Mutating a minibinder against holo-[acyl-carrier-protein] synthase

The target is holo-[acyl-carrier-protein] synthase from Pseudomonadota: MPETSAAQIRVGIDLVQISRIAESIERFGARFLRRVYTDGEIDYACSAPTSEGERLAARFAAKEATKKALGLDGVGWRDIEVQRNASGACHLVLYGAARAAAGAARLALSMSHDGNQATAVVIAYE

The starting binder is: SMSLLEELKQMVEDLIGVEPNEEAEEALDDKLDELQSLGANSPEVKELYEFVVANVDRLVPPAQEIGELFIKLYPMDYEHRNQ

Predicted structure:
């Protein structure tokens, strides 16, 4: 990385009501899930039914936070994936237009939930 | 030639009162997803949203469910992009 500027840091944050995700699942089922999430994200969320809503809401927040950090309008939710490494820590994998827009930037992700809210913060940096 | 928006409006109109076959259902779902990927601040996506809201009750399942999902997702994308 050139040491030209810390001004290459961009931030996105998002908050999601867990109940709103749960309502969408109840109403639309698999059609909602497949429109927003990758198969890997669905498999992980559904592996713990009592945490399913929280996991999906956090991933929705991560996708929206990524769009904000990168200044993206023309990107589907499935082009921004939350994956887990072997330790269980989460990170972002980008596809398509999202991958192209990120260019050389690296992405840091943190997610949390409390009560009916899930949040994600994304930092794009070079 | 037709824009993606005009093509989608025509697809919705063609499905008014018509039960889609599997190919028509998949095509509608894919095209709505494609247009929605332009982003909620896109004028085309906003215009499509308004069009689908005006016509969704005239569709029959499963086309109606696809339209209803789009109506649900557009405000979610818009609100979160503008928080």
């Amino acid at each position: 990385m050139p040491e030209t500027s810390a001004a290459q840091i961009r931030v996105g944050i998002d908050l999601v009501q867990i109940s709103r995700i749960a309502e969408s699942i109840e109403r639309f089922g698999a059609r909602f899930l497949r429109r927003v999430y990758t198969d890997g994200e669905i498999d992980y969320a559904c592996s713990a039914p009592t945490s399913e809503g929280e996991r999906l809401a956090a991933r929705f927040a991560a996708k929206e936070a990524t769009k904000k950090a990168l200044g993206l309008d023309g990107v589907g939710w499935r082009d921004i994936e939350v994956q887990r490494n072997a330790s269980g820590a989460c990170h972002l994998v980008l596809y398509g237009a999202a991958r192209a827009a990120a260019g050389a930037a690296r992405l840091a992700l943190s997610m949390s939930h409390d009560g009916n809210q899930a949040t994600a913060v994304v930092i794009a940096y070079e | 030639s037709m824009s993606l928006l005009e093509e989608l409006k025509q697809m919705v109109e063609d499905l008014i009162g018509v039960e889609p076959n599997e190919e028509a259902e998949e095509a509608l779902d894919d095209k709505l997803d494609e247009l929605q990927s332009l982003g909620a601040n896109s004028p085309e996506v906003k215009e499509l949203y308004e069009f689908v809201v005006a016509n969704v009750d005239r569709l029959v399942p499963p086309a109606q469910e696809i339209g209803e999902l789009f109506i649900k997702l557009y405000p979610m994308d818009y609100e979160h992009r503008n928080q």

All structures and binding outcomes here are computational predictions, and none has been measured.

Problem: The starting binder is the first running best. What does changing E to Y at position 79, in its helix 4, do?

Solution: Predicted affinity is essentially unchanged, so the mutation is not kept. The salt bridge to target R20 disappears, and the tyrosine only grazes target D73. Binder Y78 gains contacts with target E64, K67 and K68, which may offset this and other losses.

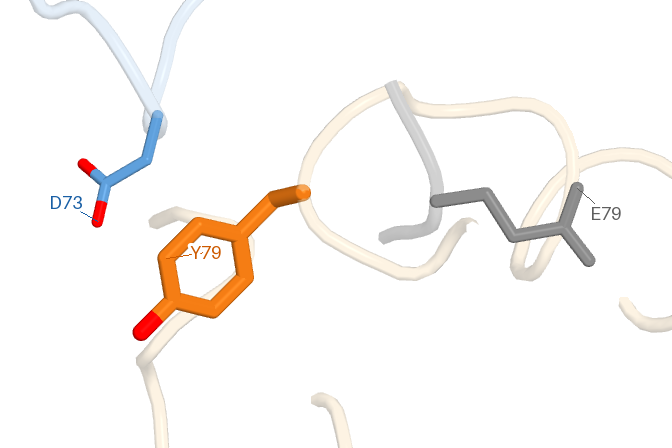
E to Y at position 79 near target D73, with the old side chain gray, the new one orange and target residues blue. Dashes in these pictures mark polar contacts in a single prediction; some don't hold up in repeat predictions, and the text doesn't count them.

Problem: How does a candidate with L to W at position 69 and K to Y at position 72, both in helix 4, fare?

Solution: Predicted affinity is much lower. The tryptophan meets the same target residues as the leucine (F28, R31, F32 and R35), and the tyrosine adds a hydrogen bond to target S24. However, binder E25, Q36 and S37 lose contacts. The larger rings may prop helix 2 away, though neither can be blamed individually.

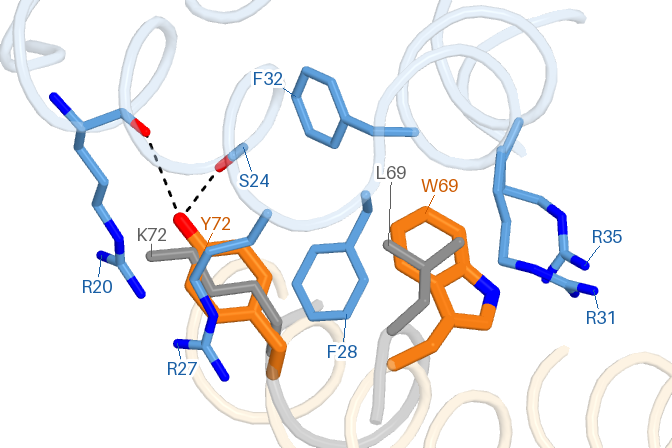
L to W at position 69 and K to Y at position 72, with target S24, F28, R31, F32 and R35.

Problem: What follows from E to Q at position 65, in helix 4?

Solution: The calculation disfavors it. The glutamate only brushes target F28 and R31, and the glutamine only F28. Removing a negative charge near the target's arginines plausibly costs attraction even without a salt bridge.

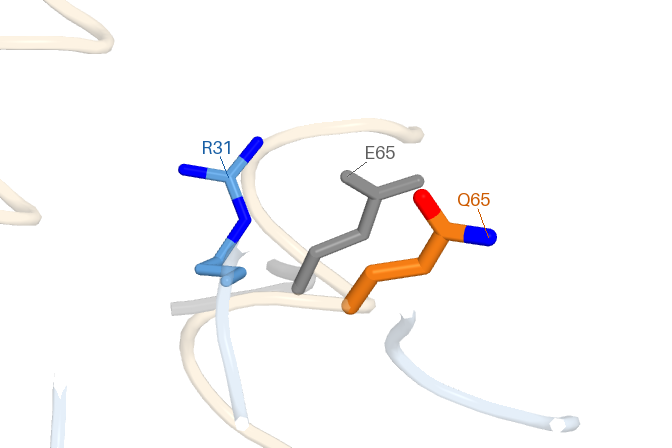
E to Q at position 65, with target R31.

Problem: What about L to Y at position 69 alone?

Solution: It is strongly disfavored by the calculation. No reliable binding pose emerges, so new contacts cannot be read. Leucine lies against target F28 and F32 and the arginines R31 and R35; both aromatic replacements suggest this spot has little room for a ring.

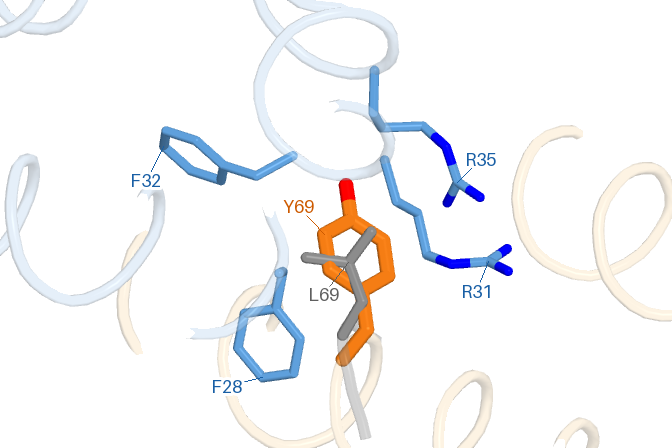
L to Y at position 69, with target F28, R31, F32 and R35.

Problem: How does G to Y at position 39, in the loop after helix 2, compare?

Solution: Predicted affinity is lower. Glycine makes a backbone hydrogen bond with target D73. Tyrosine also bonds to that backbone and rests on target D73, G74 and V75, but binder E25, Q36 and S37 lose their contacts. Accommodating the ring may disturb helix 2.

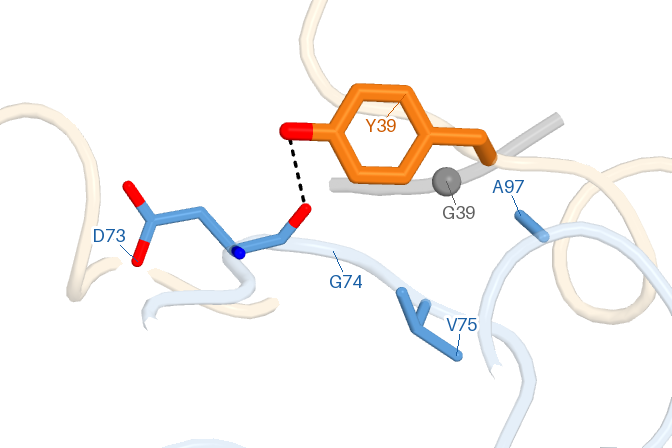
G to Y at position 39, with target D73, G74 and V75.

Problem: What happens with G to N at position 39 plus H to V at position 80, in helix 4?

Solution: Predicted affinity holds about level, and neither mutation is kept. Asparagine loses glycine's backbone bond. Valine finds no stable partner, whereas histidine hydrogen-bonds to target D14, L15 and K68 and nestles against V16, F60 and E64. New contacts from binder Q36 and Y78 may compensate, but the tie is not well explained.

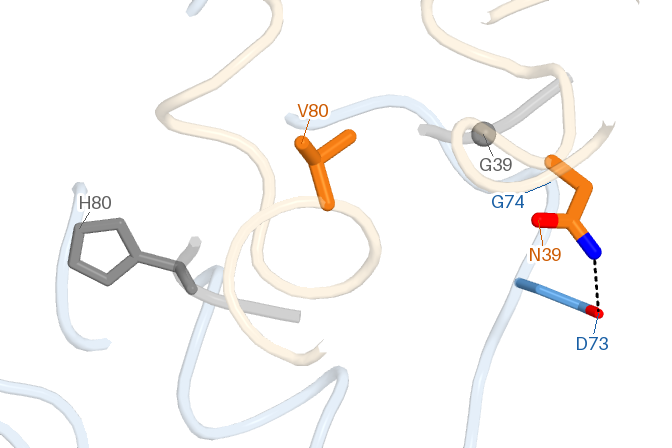
G to N at position 39 and H to V at position 80, with target D73 and G74.

Problem: Does D to E at position 29, in helix 2, matter?

Solution: The calculation shows no real preference, so aspartate stays. The longer acid trades a salt bridge with target R35 for one with target R31. Either arginine seems an adequate partner.

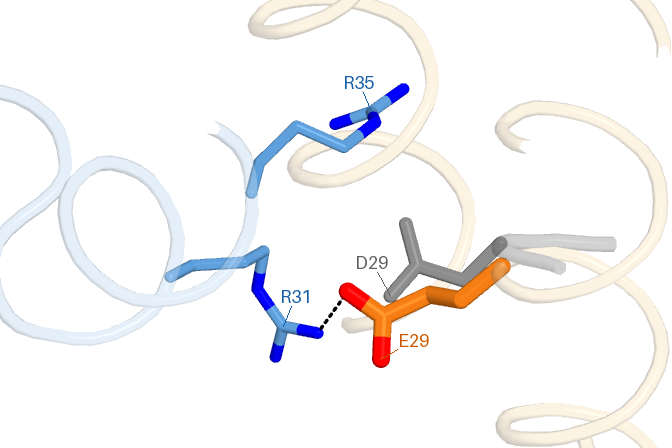
D to E at position 29, with target R31 and R35.

Problem: What is the effect of E to R at position 25, also in helix 2?

Solution: Predicted affinity is far lower. A salt bridge with target R31 becomes a meeting of positive charges, and binder Q36, G39 and E79 lose contacts too. Repulsion is the likely cause.

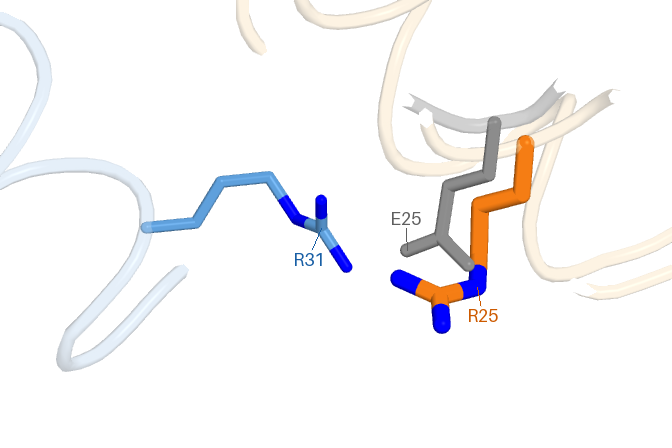
E to R at position 25, with target R31.

Problem: How does E to R at position 65 fare?

Solution: The calculation strongly disfavors this candidate. Unlike the lightly touching glutamate, arginine lies on target F28, but its charge comes close to target R27. The binder shifts, and its Q36, S37 and G39 lose their contacts. Reversing the charge appears costlier than neutralizing it.

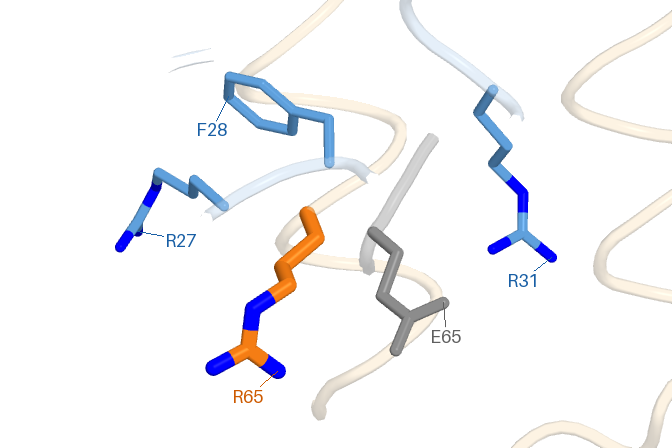
E to R at position 65, with target R27, F28 and R31.

Problem: What if E to R at position 65 accompanies R to K at position 81, in helix 4?

Solution: Predicted affinity is far below the running best. Binder R65 again approaches target R27. The lysine makes no lasting contact, giving up arginine's packing on target K67, hydrogen bond to the target L72 backbone and salt bridge with target D73. Since R65 alone is strongly disfavored, lysine's share is unclear.

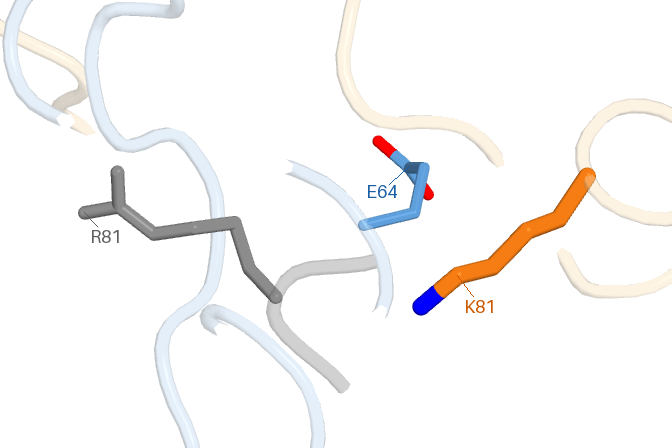
R to K at position 81, with target E64.

Problem: What does E to W at position 79 do?

Solution: Predicted affinity drops. Tryptophan replaces the salt bridge to target R20 with packing against target R20, I21 and F60, while the pose moves and binder Q36, G39 and M76 lose contacts. Tyrosine also gives up that bridge without penalty, so the rearrangement is the likelier cost.

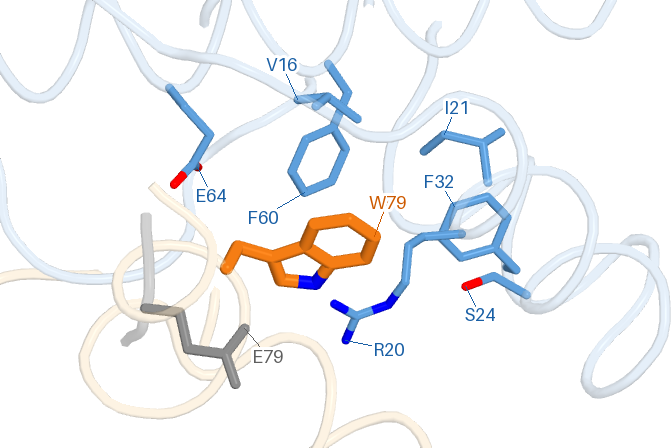
E to W at position 79, with target R20, I21 and F60.

Problem: How does M to Y at position 76, in helix 4, compare?

Solution: It is disfavored by the calculation. Tyrosine keeps methionine's packing on target R20 and F60 and adds a hydrogen bond to R20, but binder E79 loses its salt bridge there, and binder Q36 and G39 lose contacts. Flexible methionine may fit more easily than a rigid ring.

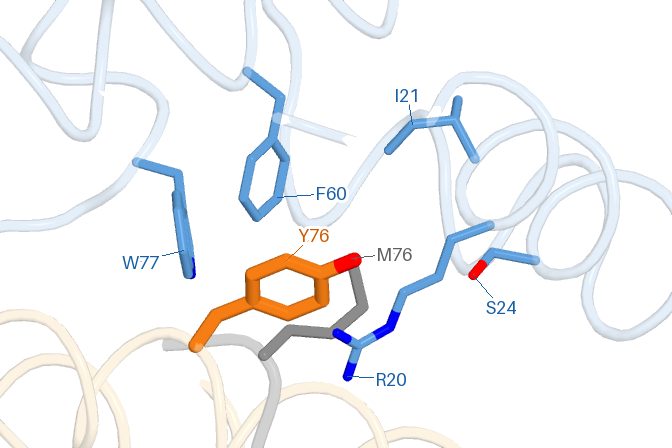
M to Y at position 76, with target R20 and F60.

Problem: What about R to K at position 81 alone?

Solution: Predicted affinity is lower. Lysine leaves arginine's partners, target K67, L72 and D73, for a salt bridge with target D14, and binder H80 loses contact with target L15 and V16. Although the charge is preserved, the new pairing may unsettle the neighboring histidine.

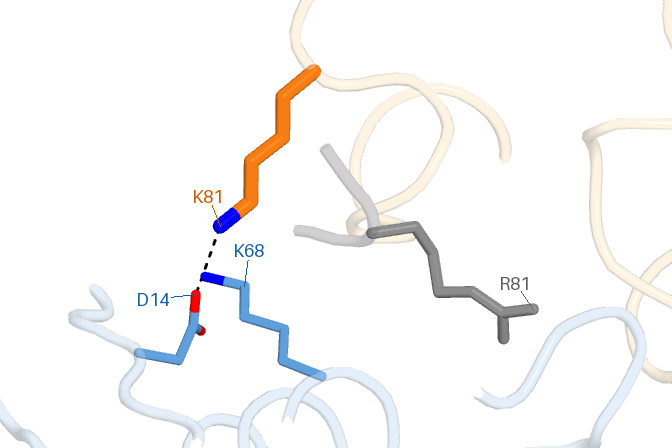
R to K at position 81, with target D14 and K68.

Problem: What results from D to K at position 29 with N to R at loop position 41?

Solution: The pair is heavily disfavored by the calculation, which finds no trustworthy pose. Originally, binder D29 pairs with target R35, while binder N41 only skims target D73. Lysine beside the target's arginines is a plausible cause, but the mutations are not tested separately.

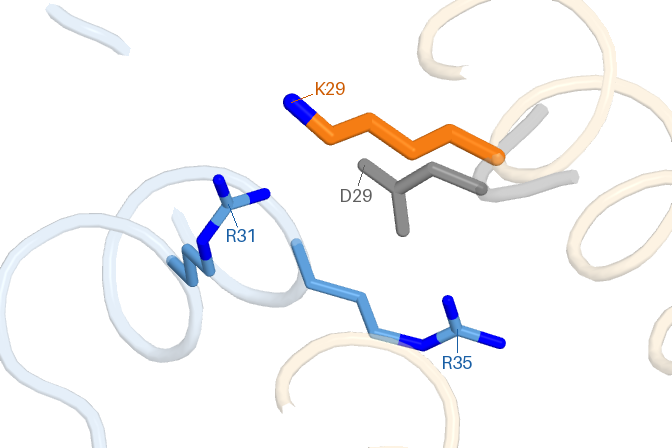
D to K at position 29, with target R31 and R35.

Problem: How does R to Q at position 81 fare?

Solution: Predicted affinity is higher, and this candidate becomes the running best. Glutamine gives up target L72 and D73, keeps the packing on target K67, and hydrogen-bonds to both the side chain and backbone of target E64. A neutral amide may suit this mixture of charges better than either arginine or lysine.

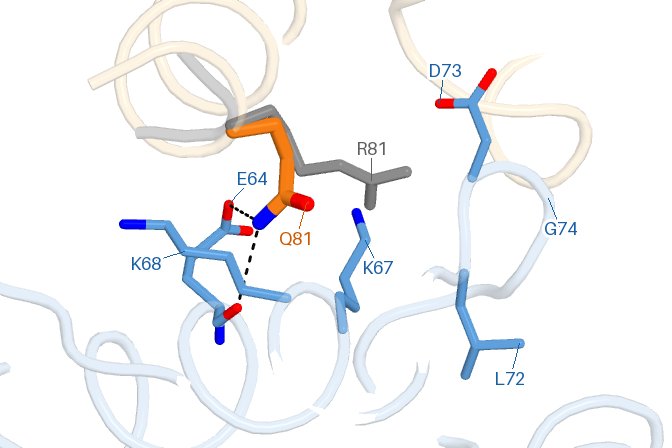
R to Q at position 81, with target E64, K67, L72 and D73.

Problem: With Q81 carried forward, what do E to L at position 68 and L to M at position 73, both in helix 4, do?

Solution: Predicted affinity falls sharply. Binder L68 still touches target F28 but cannot keep glutamate's salt bridge to target R27. Binder M73 retains target F32 and W77 but loses R35 and V36. Lost charge pairing, looser packing or both could be responsible.

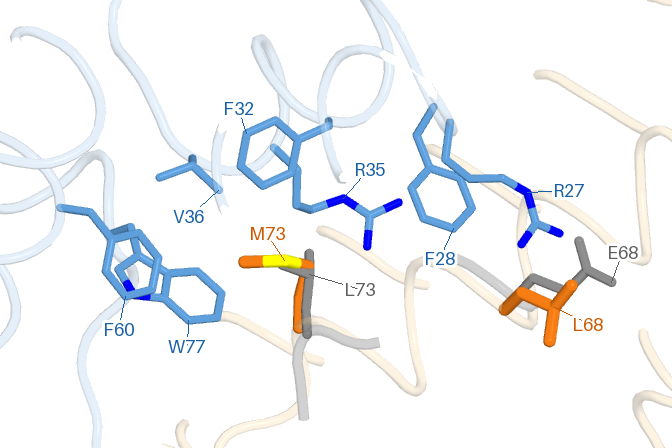
E to L at position 68 and L to M at position 73, with target R27, F28, F32, R35, V36 and W77.

Problem: What follows from L to R at position 38, in helix 2, plus K to V at position 72?

Solution: The calculation favors this candidate, making it the running best, and both mutations carry forward. Either residue at position 38 only grazes target D73 and G74. Valine stays on target F28 and sheds lysine's contacts with target E23 and S24, along with its positive charge near target R20. Relieving that repulsion may help, although neither mutation is tested alone.

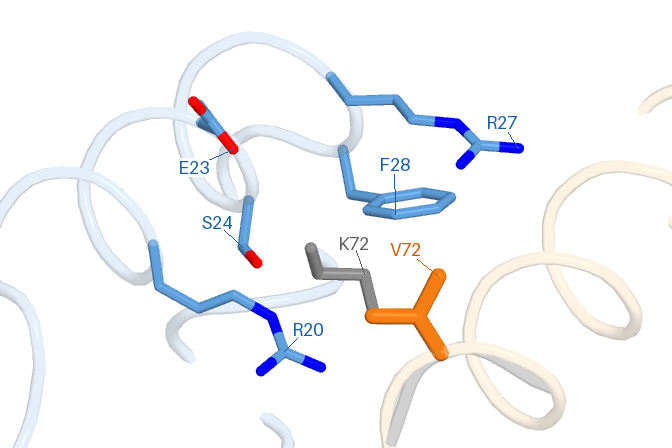
K to V at position 72, with target R20, E23, S24 and F28.

Problem: Does E to D at position 65 make a difference?

Solution: Predicted affinity stays about the same, so glutamate remains. Both acids sit at the fringe of target F28 and R31. With glutamine and arginine disfavored earlier, charge seems to matter more than length here.

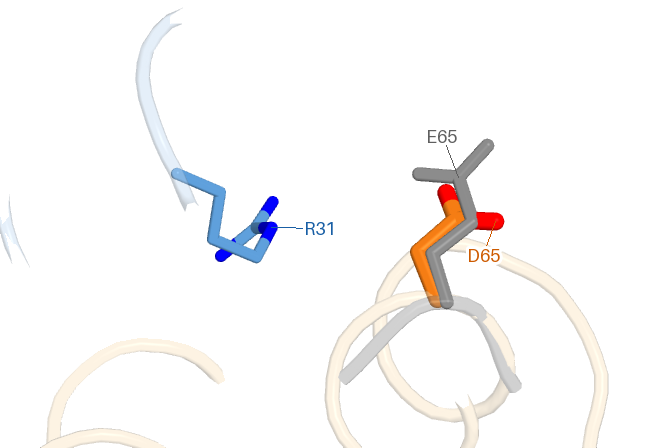
E to D at position 65, with target R31.

Problem: What is the effect of R to M at position 38?

Solution: The calculation rates it about even with the running best, and arginine stays. Methionine likewise makes only glancing contact with target D73 and G74. This position seems tolerant, which hints that V72 supplies the earlier gain.

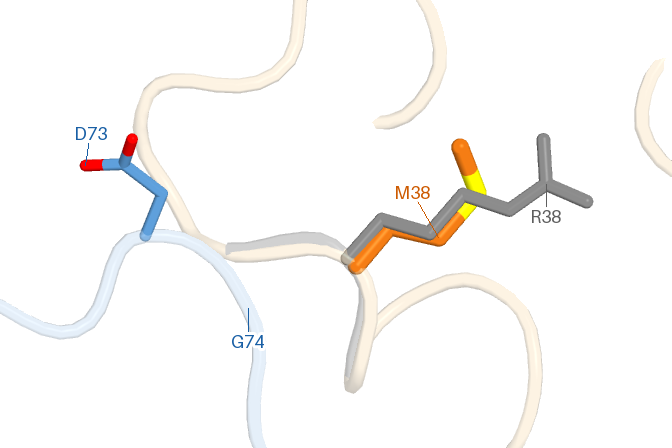
R to M at position 38, with target D73 and G74.

The best design overall combines L to R at position 38, K to V at position 72 and R to Q at position 81, and has higher predicted affinity than the start: SMSLLEELKQMVEDLIGVEPNEEAEEALDDKLDELQSRGANSPEVKELYEFVVANVDRLVPPAQEIGELFIVLYPMDYEHQNQ

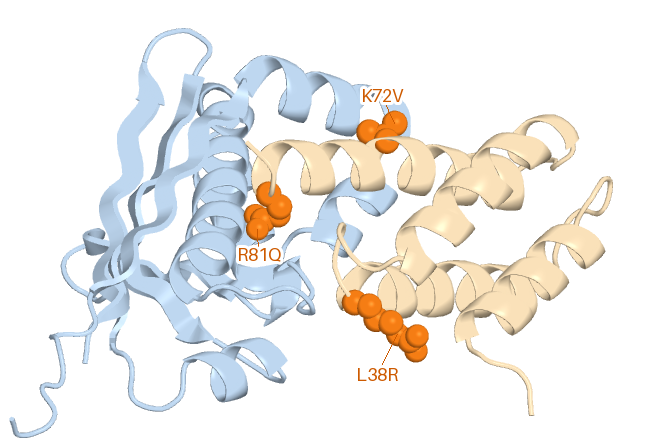
The final complex, with the target pale blue, the binder pale orange and the mutated side chains as orange spheres.

The predictions favor a binder that faces this target's arginines with acids: E25 toward target R31, D or E at position 29 toward R35 or R31, E68 toward R27, and either acid at position 65. They favor nonaromatic hydrophobic side chains along helix 4, with binder L69, V72, L73 and M76 covering target F28, F32, W77 and F60. At position 81, they prefer a neutral amide that hydrogen-bonds to target E64.

In the final model, binder S37 and G39 also bond to the backbone of target V75 and D73, binder D77 pairs with target K67, and binder H80 meets target D14, though that histidine's importance is uncertain. The calculation disfavors arginine at positions 25 and 65, lysine at 81, tyrosine at 39, 69 and 76, and tryptophan at 79. Bulky rings that add local contacts often do so while contacts elsewhere are lost.